The target is a Tox-REase-7 domain-containing protein from Tsukamurella spumae, possibly one domain of the full protein.

Target sequence: MWLAASDLNPVMHSRSGRAGKTLAQIQRNNAAGLEGANWLARNQYPGAIVDKAKFEIPGLGGRRVDILTQNLTAIEVKTGETAYASVRDQVAKDAILNQGAVQGVRSVEWVFMKSVFTGKGGPDQALINALNAAGIPWKVI

Starting nanobody, numbered sequentially along the chain: QVQLQESGGGLVQAGGSLRLSCAVSGISVSLAFNYWYRQAPGKQRELVAIILLGNYEVYADSAKGRFTISRDNTKNTVYLQMDNLKPEDTAVYYCNAQYRKTDYWGQGTQVTVSS

Structure prediction before any mutation:
């Protein structure tokens, strides 16, 4: 008998699933991230560029932003729980973008979306502290 | 009033070392992102290093492996240790503190590396 190795319900103990990061969790998080950015742009930011705007940060390399609004706000969209340790390089690059020092970006915001699978999402406290120090507005939706 | 004052610059021979200091008053360095930038004559200002909250260090490619940013919260001071200096490192070095989108700048300290 064939069981689907899927994210169907939380009581199923799949042969491929474990606590922590599985390949399936990584893939779903990546897909949910782009879907979250597309949804946010469609619903809140008409005319925004999704997933295509890239900027060069001198000395640190490139940064592709999830959404670039017509007002030149770069929006980073995170789905699920986000730890500062996993995004420190993005925060460093976005702190520089948020200064308005790179042509084409005036400011940065971060949006955290709850996971469609766990109902959980948002930054850990260390990430909150870092975003606040950089003056990067953030919200959880 | 937030103020930043750099010190420790000077003339050094190639291959030598210098340690720059940035004394900060008016805010705690532990609550800010702290930067070192440099500007050579006729060139645009460029990033050298960042120290983020949690003491995470980020370096520009030109600085990796040779320069080290750090801070001492009890002295409210940010440092840049520069080793194996090269003539192309000659520049005015500026510290910057970013807190709540406001940038605070020092007046700069000259570093000159002779061959």
């Amino acid at each position: 008998m064939w069981l689907a190795a899927s994210d169907l319900n939380p009581v199923m103990h799949s042969r491929s699933g474990r606590a922590g990061k599985t390949l399936a969790q990584i893939q779903r998080n990546n897909a949910a991230g782009l879907e979250g950015a597309n949804w946010l742009a469609r619903n809140q930011y008409p005319g925004a560029i999704v997933d295509k705007a890239k900027f060069e940060i001198p000395g640190l390399g490139g940064r592709r932003v999830d959404i670039l609004t017509q007002n030149l706000t770069a929006i980073e969209v995170k789905t699920g729980e986000t730890a500062y340790a996993s995004v420190r390089d993005q925060v460093a690059k976005d702190a520089i973008l948020n200064q308005g020092a790179v042509q084409g970006v005036r400011s940065v915001e971060w949006v955290f979306m709850k996971s469609v699978f766990t109902g959980k999402g948002g930054p850990d406290q260390a990430l909150i502290n870092a975003l606040n120090a950089a003056g990067i507005p953030w919200k959880v939706i | 009033q937030v103020q930043l004052q750099e010190s420790g610059g000077g003339l050094v021979q190639a291959g030598g070392s210098l340690r720059l200091s940035c004394a900060v008053s008016g805010i705690s360095v532990s609550l800010a992102f702290n930067y070192w930038y440099r500007q050579a004559p006729g060139k645009q200002r460029e990033l050298v290093a960042i120290i983020l909250l949690g003491n995470y260090e980020v370096y520009a490619d030109s600085a990796k492996g040779r320069f080290t940013i750090s801070r001492d919260n009890t002295k409210n001071t940010v440092y840049l240790q520069m080793d194996n200096l090269k003539p192309e490192d000659t520049a005015v070095y500026y510290c910057n503190a970013q807190y709540r989108k406001t940038d605070y700048w020092g007046q700069g300290t000259q570093v000159t590396v002779s061959s």

All structures here are predicted, and every effect on binding is judged from those models rather than measured.

The first variant combines L53R and Y99H. In the starting design, the binder's Leu53 in CDR2 lies against target Asn129 and Ala133 and makes a backbone hydrogen bond to target Tyr84, while its Tyr99 in CDR3 only grazes target Ala133. The modelled interface deteriorates sharply, and the starting design remains the parent. No reliable binding pose emerges. A long, charged arginine may fit poorly against this helical surface, but its effect cannot be separated from the histidine's.

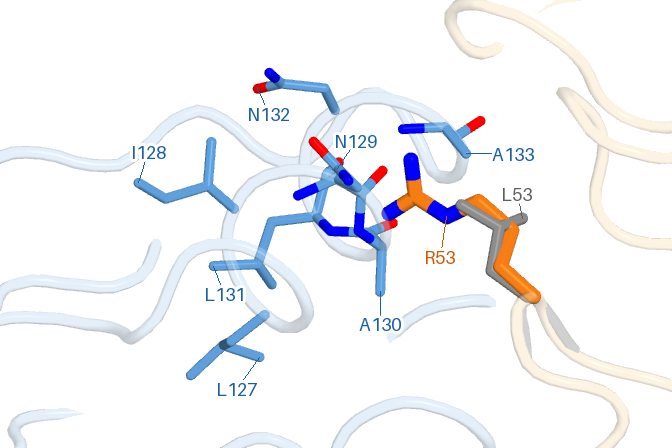
L53R laid onto the parent's pose near target Asn129, Ala130 and Ala133, with the old side chain gray, the new one orange and target residues blue. The close-ups each come from a single predicted structure, whose polar contacts are dashed; the description keeps to bonds found in a majority of the models.

L52M changes a CDR2 leucine whose only partner is target Ala92. The mutation is predicted to be strongly beneficial, and this variant becomes the parent. Met52 keeps the Ala92 contact and also reaches target Tyr84 and Val91. Methionine is longer than leucine and unbranched, which probably lets it extend further into this hydrophobic patch and adapt to its shape.

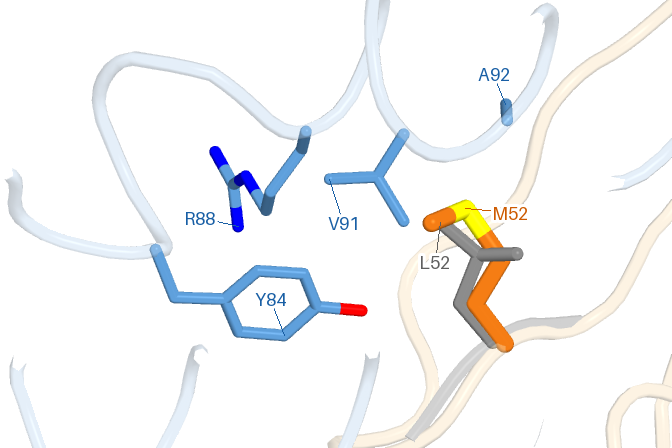
L52M with target Tyr84, Arg88, Val91 and Ala92.

Q98M and R100L are made together in CDR3. The parent's Gln98 hydrogen-bonds to the backbone of target Ala95 and Ala134 and rests against Gln99 and Ala134, while its Arg100 forms backbone-to-backbone hydrogen bonds with target Ala133 and Gly135. The pair is predicted to be deleterious and is dropped. Met98 retains the packing but loses the hydrogen bonds, and Leu100 keeps only the bond to Ala133. Losing these polar links is a plausible cause, though either mutation could be responsible.

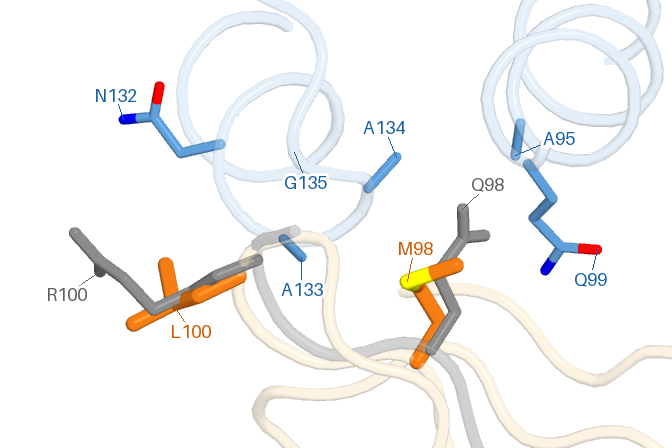
Q98M and R100L with target Ala95, Gln99, Ala133, Ala134 and Gly135.

The next variant puts M52Q and Y56E into CDR2. In the parent, Met52 contacts target Tyr84, Val91 and Ala92, and Tyr56 leans on target Arg88 while hydrogen-bonding to Asp89. The modelled interface deteriorates severely, so neither mutation is kept. The nanobody can no longer be placed with confidence. An amide may suit the hydrophobic patch poorly, and a glutamate may be repelled by Asp89, but this variant cannot distinguish the two.

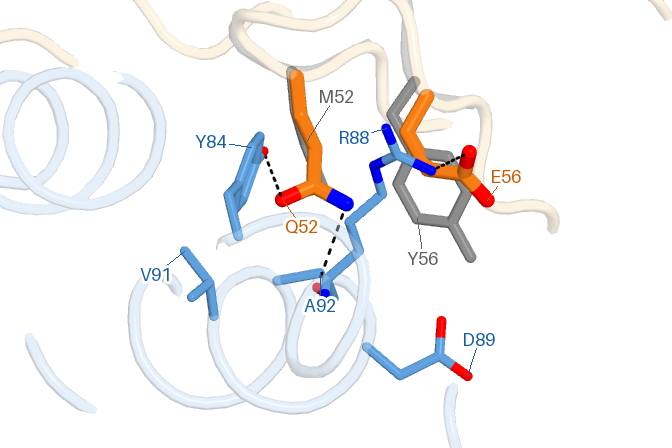
M52Q and Y56E with target Tyr84, Arg88, Asp89, Val91 and Ala92.

Y99I replaces the binder tyrosine that skims target Ala133. The prediction is neutral, and the parent stays. Ile99 makes the same marginal contact, and a hydrogen bond that appears between binder Gln98 and target Gln99 brings no clear benefit. The aromatic ring seems to contribute little here.

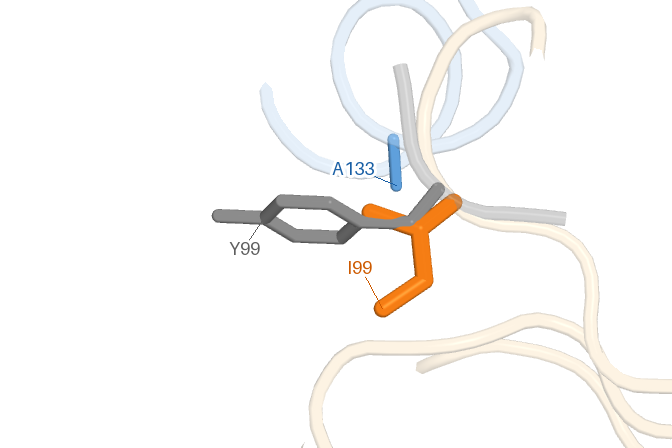
Y99I beside target Ala133.

Y56Q is paired with N96T. Binder Tyr56 engages target Arg88 and Asp89, and binder Asn96, in CDR3, hydrogen-bonds to target Gln99. Together the mutations are predicted to be highly deleterious, and both are discarded. There is no dependable pose to inspect. Glutamine lacks the tyrosine's broad ring, and threonine may not reproduce the asparagine's hydrogen bond, so either could account for the loss.

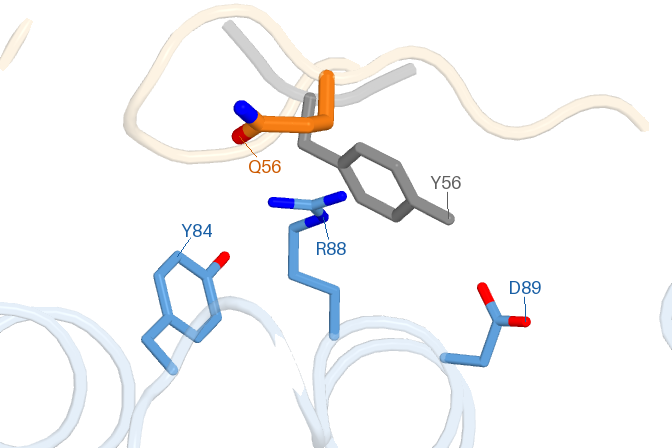
Y56Q with target Tyr84, Arg88 and Asp89.

Y35W enlarges a CDR1 residue that sits against target Ile96. The modelled interface deteriorates markedly, and Tyr35 is retained. Yet Trp35 touches more of the target, adding Ala95 and Gln99 to Ile96, and binder Lys101 gains a contact with target Gly135. These contacts do not explain the result. The larger ring may crowd the target helix, and extra contact evidently need not mean a better fit.

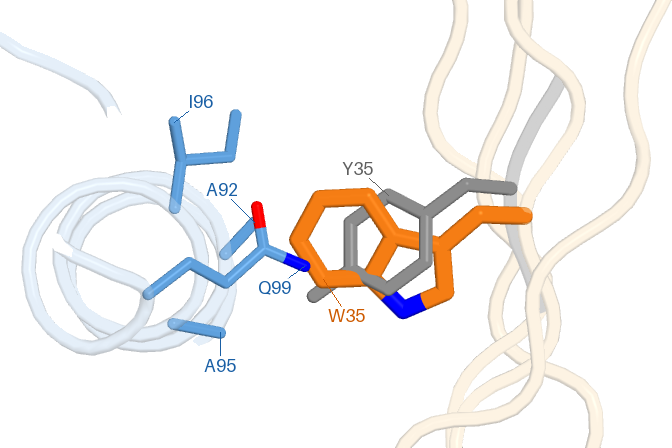
Y35W with target Ala92, Ala95, Ile96 and Gln99.

Y56Q now appears alone, removing the binder ring that lies on target Arg88 and the hydroxyl available to target Asp89. The predicted effect is strongly deleterious, and the parent is unchanged. Again no convincing pose is found. This mutation is therefore enough to explain the earlier result with N96T, leaving the threonine's effect unknown. Glutamine can form hydrogen bonds, so that ability alone apparently cannot replace tyrosine's shape and packing surface.

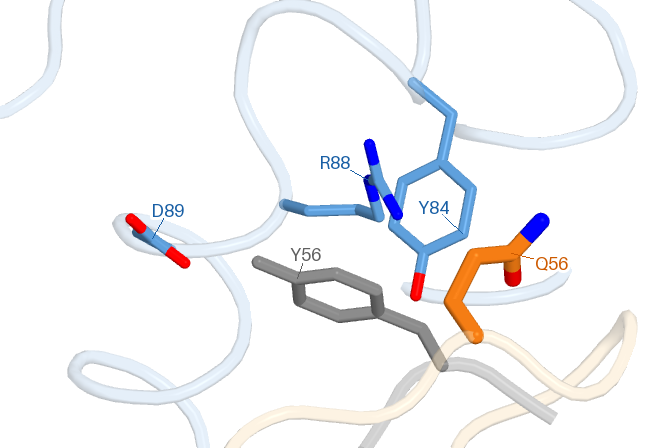
Y56Q on its own, with target Tyr84, Arg88 and Asp89.

M52V shortens the binder side chain that spans target Tyr84, Val91 and Ala92. A large deterioration of the modelled interface follows, and methionine stays. The complex has no well-defined arrangement. Valine is hydrophobic but short and branched close to the backbone, so it probably cannot reach the patch. The order of methionine, then leucine, then valine suggests that reach matters at this position.

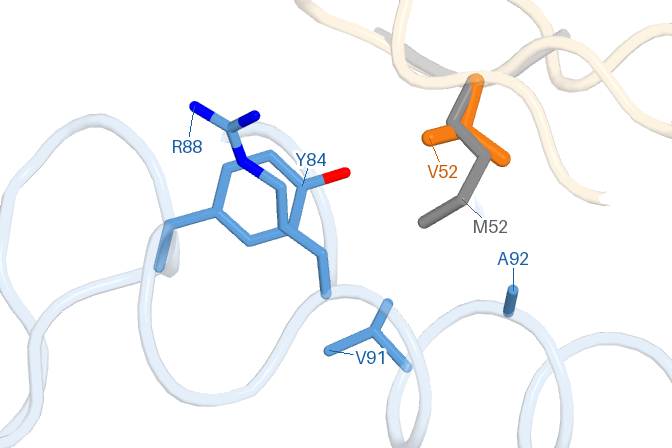
M52V with target Tyr84, Arg88, Val91 and Ala92.

Y56E is made singly, at the binder tyrosine that contacts target Arg88 and Asp89. It is predicted to be severely deleterious and is set aside. The model yields no trustworthy pose. Although glutamate could in principle pair with Arg88, it also brings a negative charge near Asp89. Since uncharged glutamine fares badly too, lost packing is the likelier shared cause. Y56E alone also suffices to explain the earlier double variant, so M52Q cannot be judged from it.

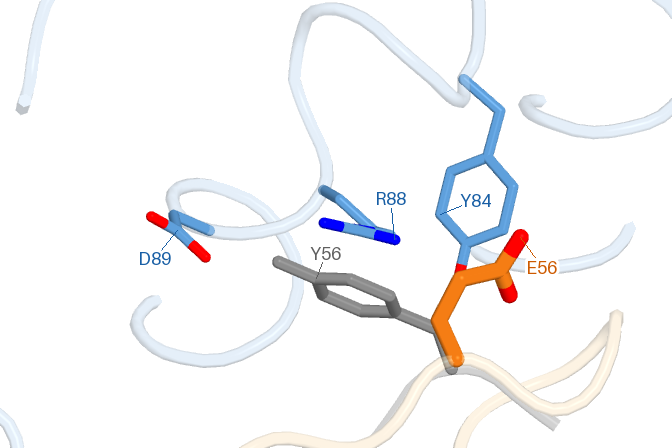
Y56E with target Tyr84, Arg88 and Asp89.

L53G and Y99M come together. The parent's Leu53 covers target Asn129, Ala130 and Ala133 and bonds through its backbone to Tyr84, while its Tyr99 is at the fringe of target Ala133. The modelled interface is essentially unchanged, and the parent stands. Gly53 loses the side-chain packing but keeps the backbone bond, and Met99 stays peripheral. Binder Tyr56 gains packing on target Asp89, while binder Asp103 loses it on target Gln99. Unless these changes offset one another, the backbone at position 53 seems to matter more than the leucine side chain.

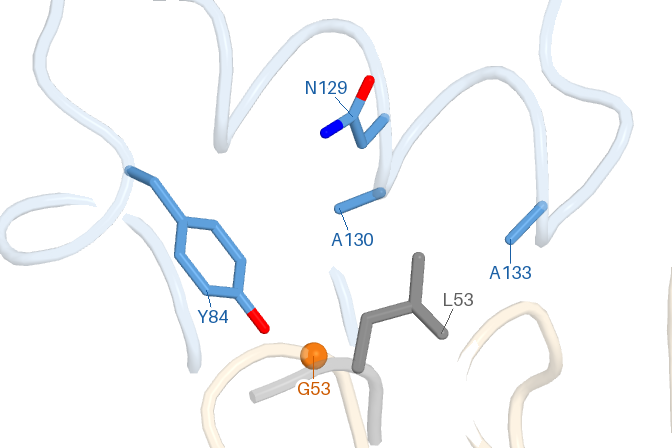
L53G with target Tyr84, Asn129, Ala130 and Ala133.

Y99W puts a larger ring where the binder's tyrosine only brushes target Ala133. This mutation is predicted to be neutral and is not carried forward. Trp99 scarcely meets Ala133 either. With isoleucine, methionine and tryptophan all tolerated, the position appears to lie outside the working interface. That makes L53R the likelier culprit in the first variant, although histidine has not been tested alone.

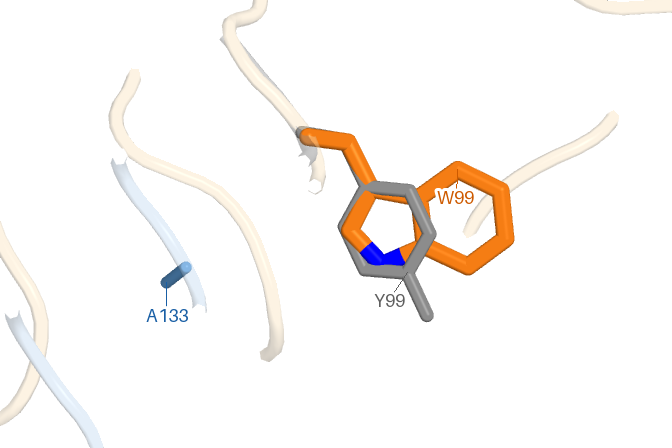
Y99W beside target Ala133.

Y56P replaces the binder's partner for target Arg88 and Asp89 with a small, rigid residue. The modelled interface deteriorates, though less than with glutamine or glutamate, and tyrosine is kept. A pose survives in which Pro56 contacts target Tyr84 and Arg88, and binder Met52 also reaches Arg88, but the hydrogen bond to Asp89 is gone. Proline's nonpolar ring may recover some of the packing, whereas tyrosine supplies both packing and a hydrogen bond.

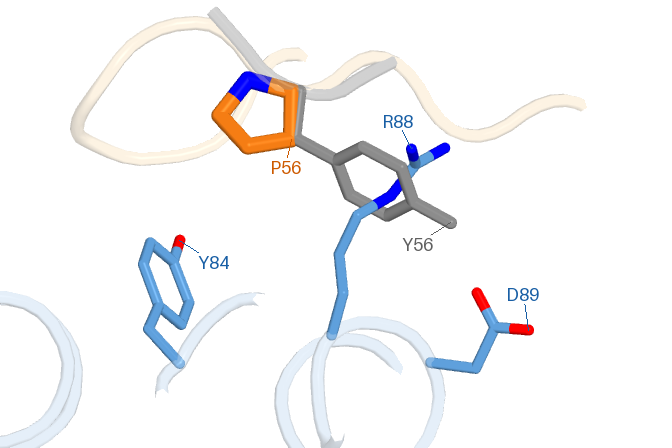
Y56P with target Tyr84, Arg88 and Asp89.

F33D changes a CDR1 phenylalanine that nestles among target Val91, Ala95, Ala130, Ala133 and Ala134, where two helices run side by side. The variant is predicted to be highly deleterious and is rejected. No binding mode is predicted with confidence. Aspartate would give up much of the hydrophobic contact and bury a charge among side chains that cannot compensate for it.

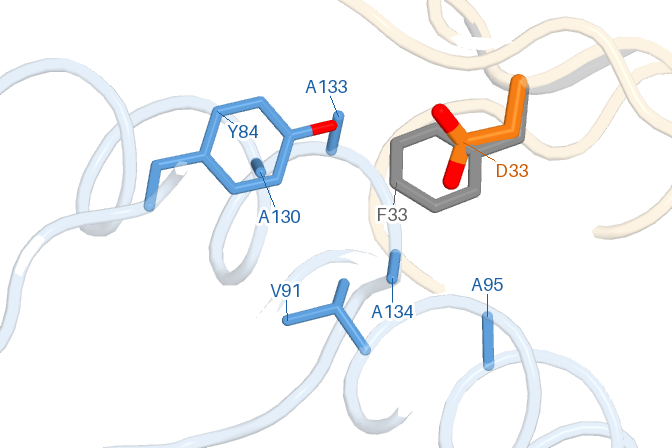
F33D laid onto the parent's pose, with target Val91, Ala95, Ala130, Ala133 and Ala134.

F33E places a longer acidic side chain in the same site, where binder Phe33 meets the target's valine and alanines. Here too the modelled interface deteriorates drastically, and the parent is retained. The pose is again uncertain. The extra methylene offers no rescue, which points to the buried carboxylate, more than side-chain length, as the problem.

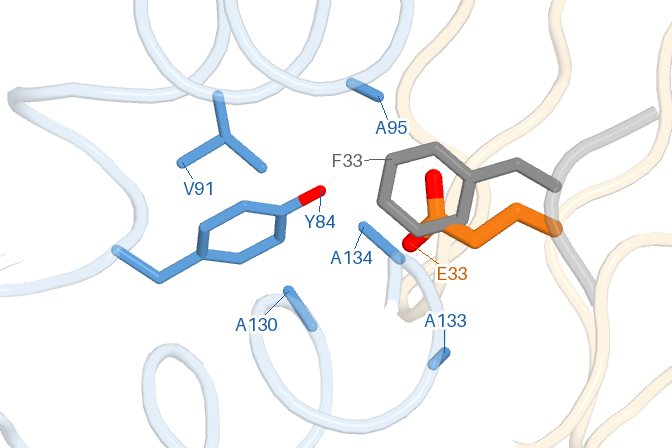
F33E with target Val91, Ala95, Ala130, Ala133 and Ala134.

L31Y alters a CDR1 leucine that has only a glancing contact with target Ala133. No appreciable change is predicted, so leucine stays. Tyr31 remains just as marginal, suggesting that this side chain is too far from the target for added bulk to help.

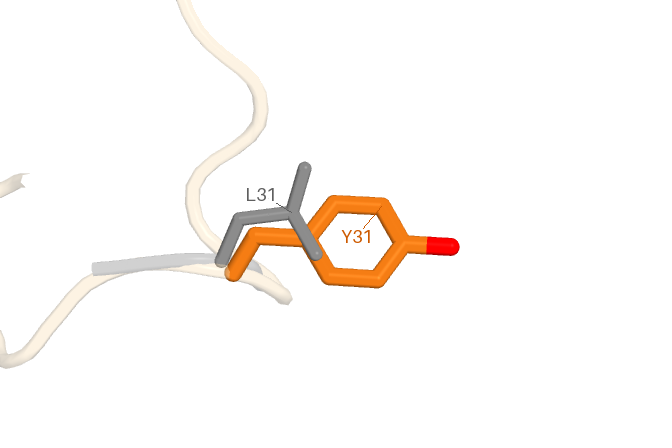
L31Y, with no target residue close enough to be drawn.

G54E adds a side chain at a CDR2 position that has no consistent contact with the target. The modelled interface improves, and this variant, which also carries L52M, becomes the parent. Glu54 lies against target Tyr84, and binder Tyr56 gains packing on target Asp89. No salt bridge appears for the glutamate, so the benefit may come from its contact with the tyrosine or from a better-positioned loop.

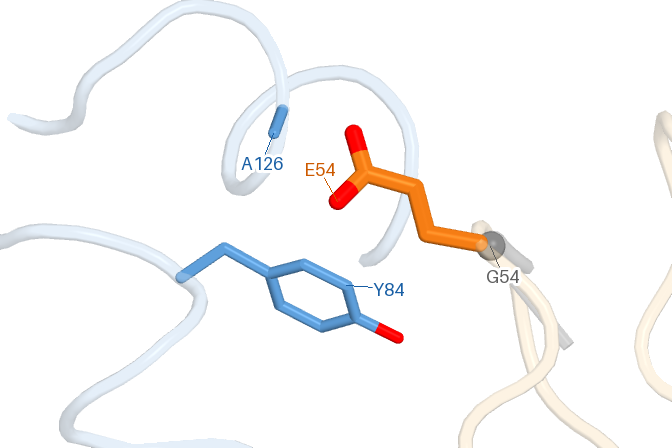
G54E with target Tyr84 and Ala126.

F33L is combined with D103Y. The parent's Phe33 contacts target Val91, Ala95, Ala130, Ala133 and Ala134, while its Asp103 in CDR3 hardly reaches target Gln99. The pair is predicted to be beneficial, and both mutations are carried forward. Leu33 keeps only Ala133 and Ala134, Tyr103 settles against Gln99, and binder Ile50 gains a contact with target Ile96. Meanwhile binder Met52 loses target Tyr84, and binder Leu53 loses target Ala130. Leucine keeps the site nonpolar, unlike the acidic replacements, and may let the nanobody shift slightly, while tyrosine offers a broader surface to Gln99. Neither mutation is isolated, so the credit belongs to the pair.

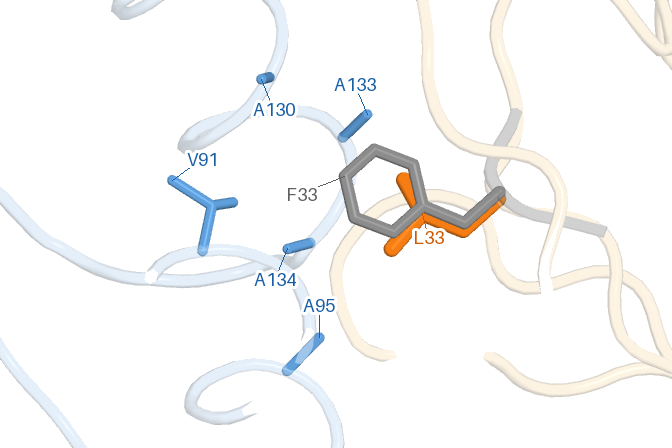
F33L with target Val91, Ala95, Ala130, Ala133 and Ala134.

The best design overall carries F33L, L52M, G54E and D103Y. Its modelled interface is confidently predicted and much improved over that of the starting nanobody.

Final sequence: QVQLQESGGGLVQAGGSLRLSCAVSGISVSLALNYWYRQAPGKQRELVAIIMLENYEVYADSAKGRFTISRDNTKNTVYLQMDNLKPEDTAVYYCNAQYRKTYYWGQGTQVTVSS

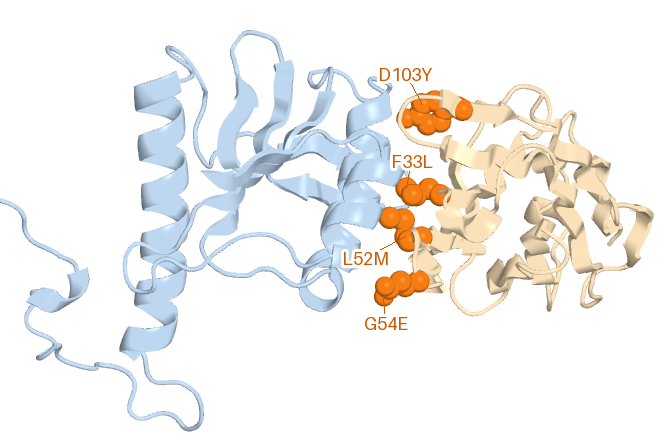
The whole final complex, with the target pale blue, the binder pale orange and the side chains that differ from the start as orange spheres.

The predictions favor a binder that covers the target's nonpolar helical surface and makes hydrogen bonds around its edges. CDR2 carries much of this. Binder position 52 does best with a long, flexible hydrophobic side chain on target Val91 and Ala92, and position 56 with a tyrosine that packs on target Arg88 and hydrogen-bonds to Asp89. Target Tyr84 takes a backbone hydrogen bond from binder position 53 and side-chain contact from a glutamate at 54. In CDR1, the models favor a hydrophobic residue at 33, facing target Ala133 and Ala134, and tyrosine at 35, against target Ile96.

In CDR3, the favored design keeps Gln98 and Arg100 bonded to the backbone of target Ala134 and Ala133, respectively, and sets Tyr103 against target Gln99, a choice supported only together with Leu33. Binder Leu47, Val58, Ala60 and Asp61 also meet target Gly59 and Leu60, but their importance is untested. Binder positions 31 and 99 appear to offer little gain.

The predictions argue against acidic residues at binder position 33, tryptophan at 35, a short branched side chain at 52, and glutamine, glutamate or proline at 56. On weaker evidence from paired mutations, they also disfavor arginine at 53 and making both 98 and 100 hydrophobic.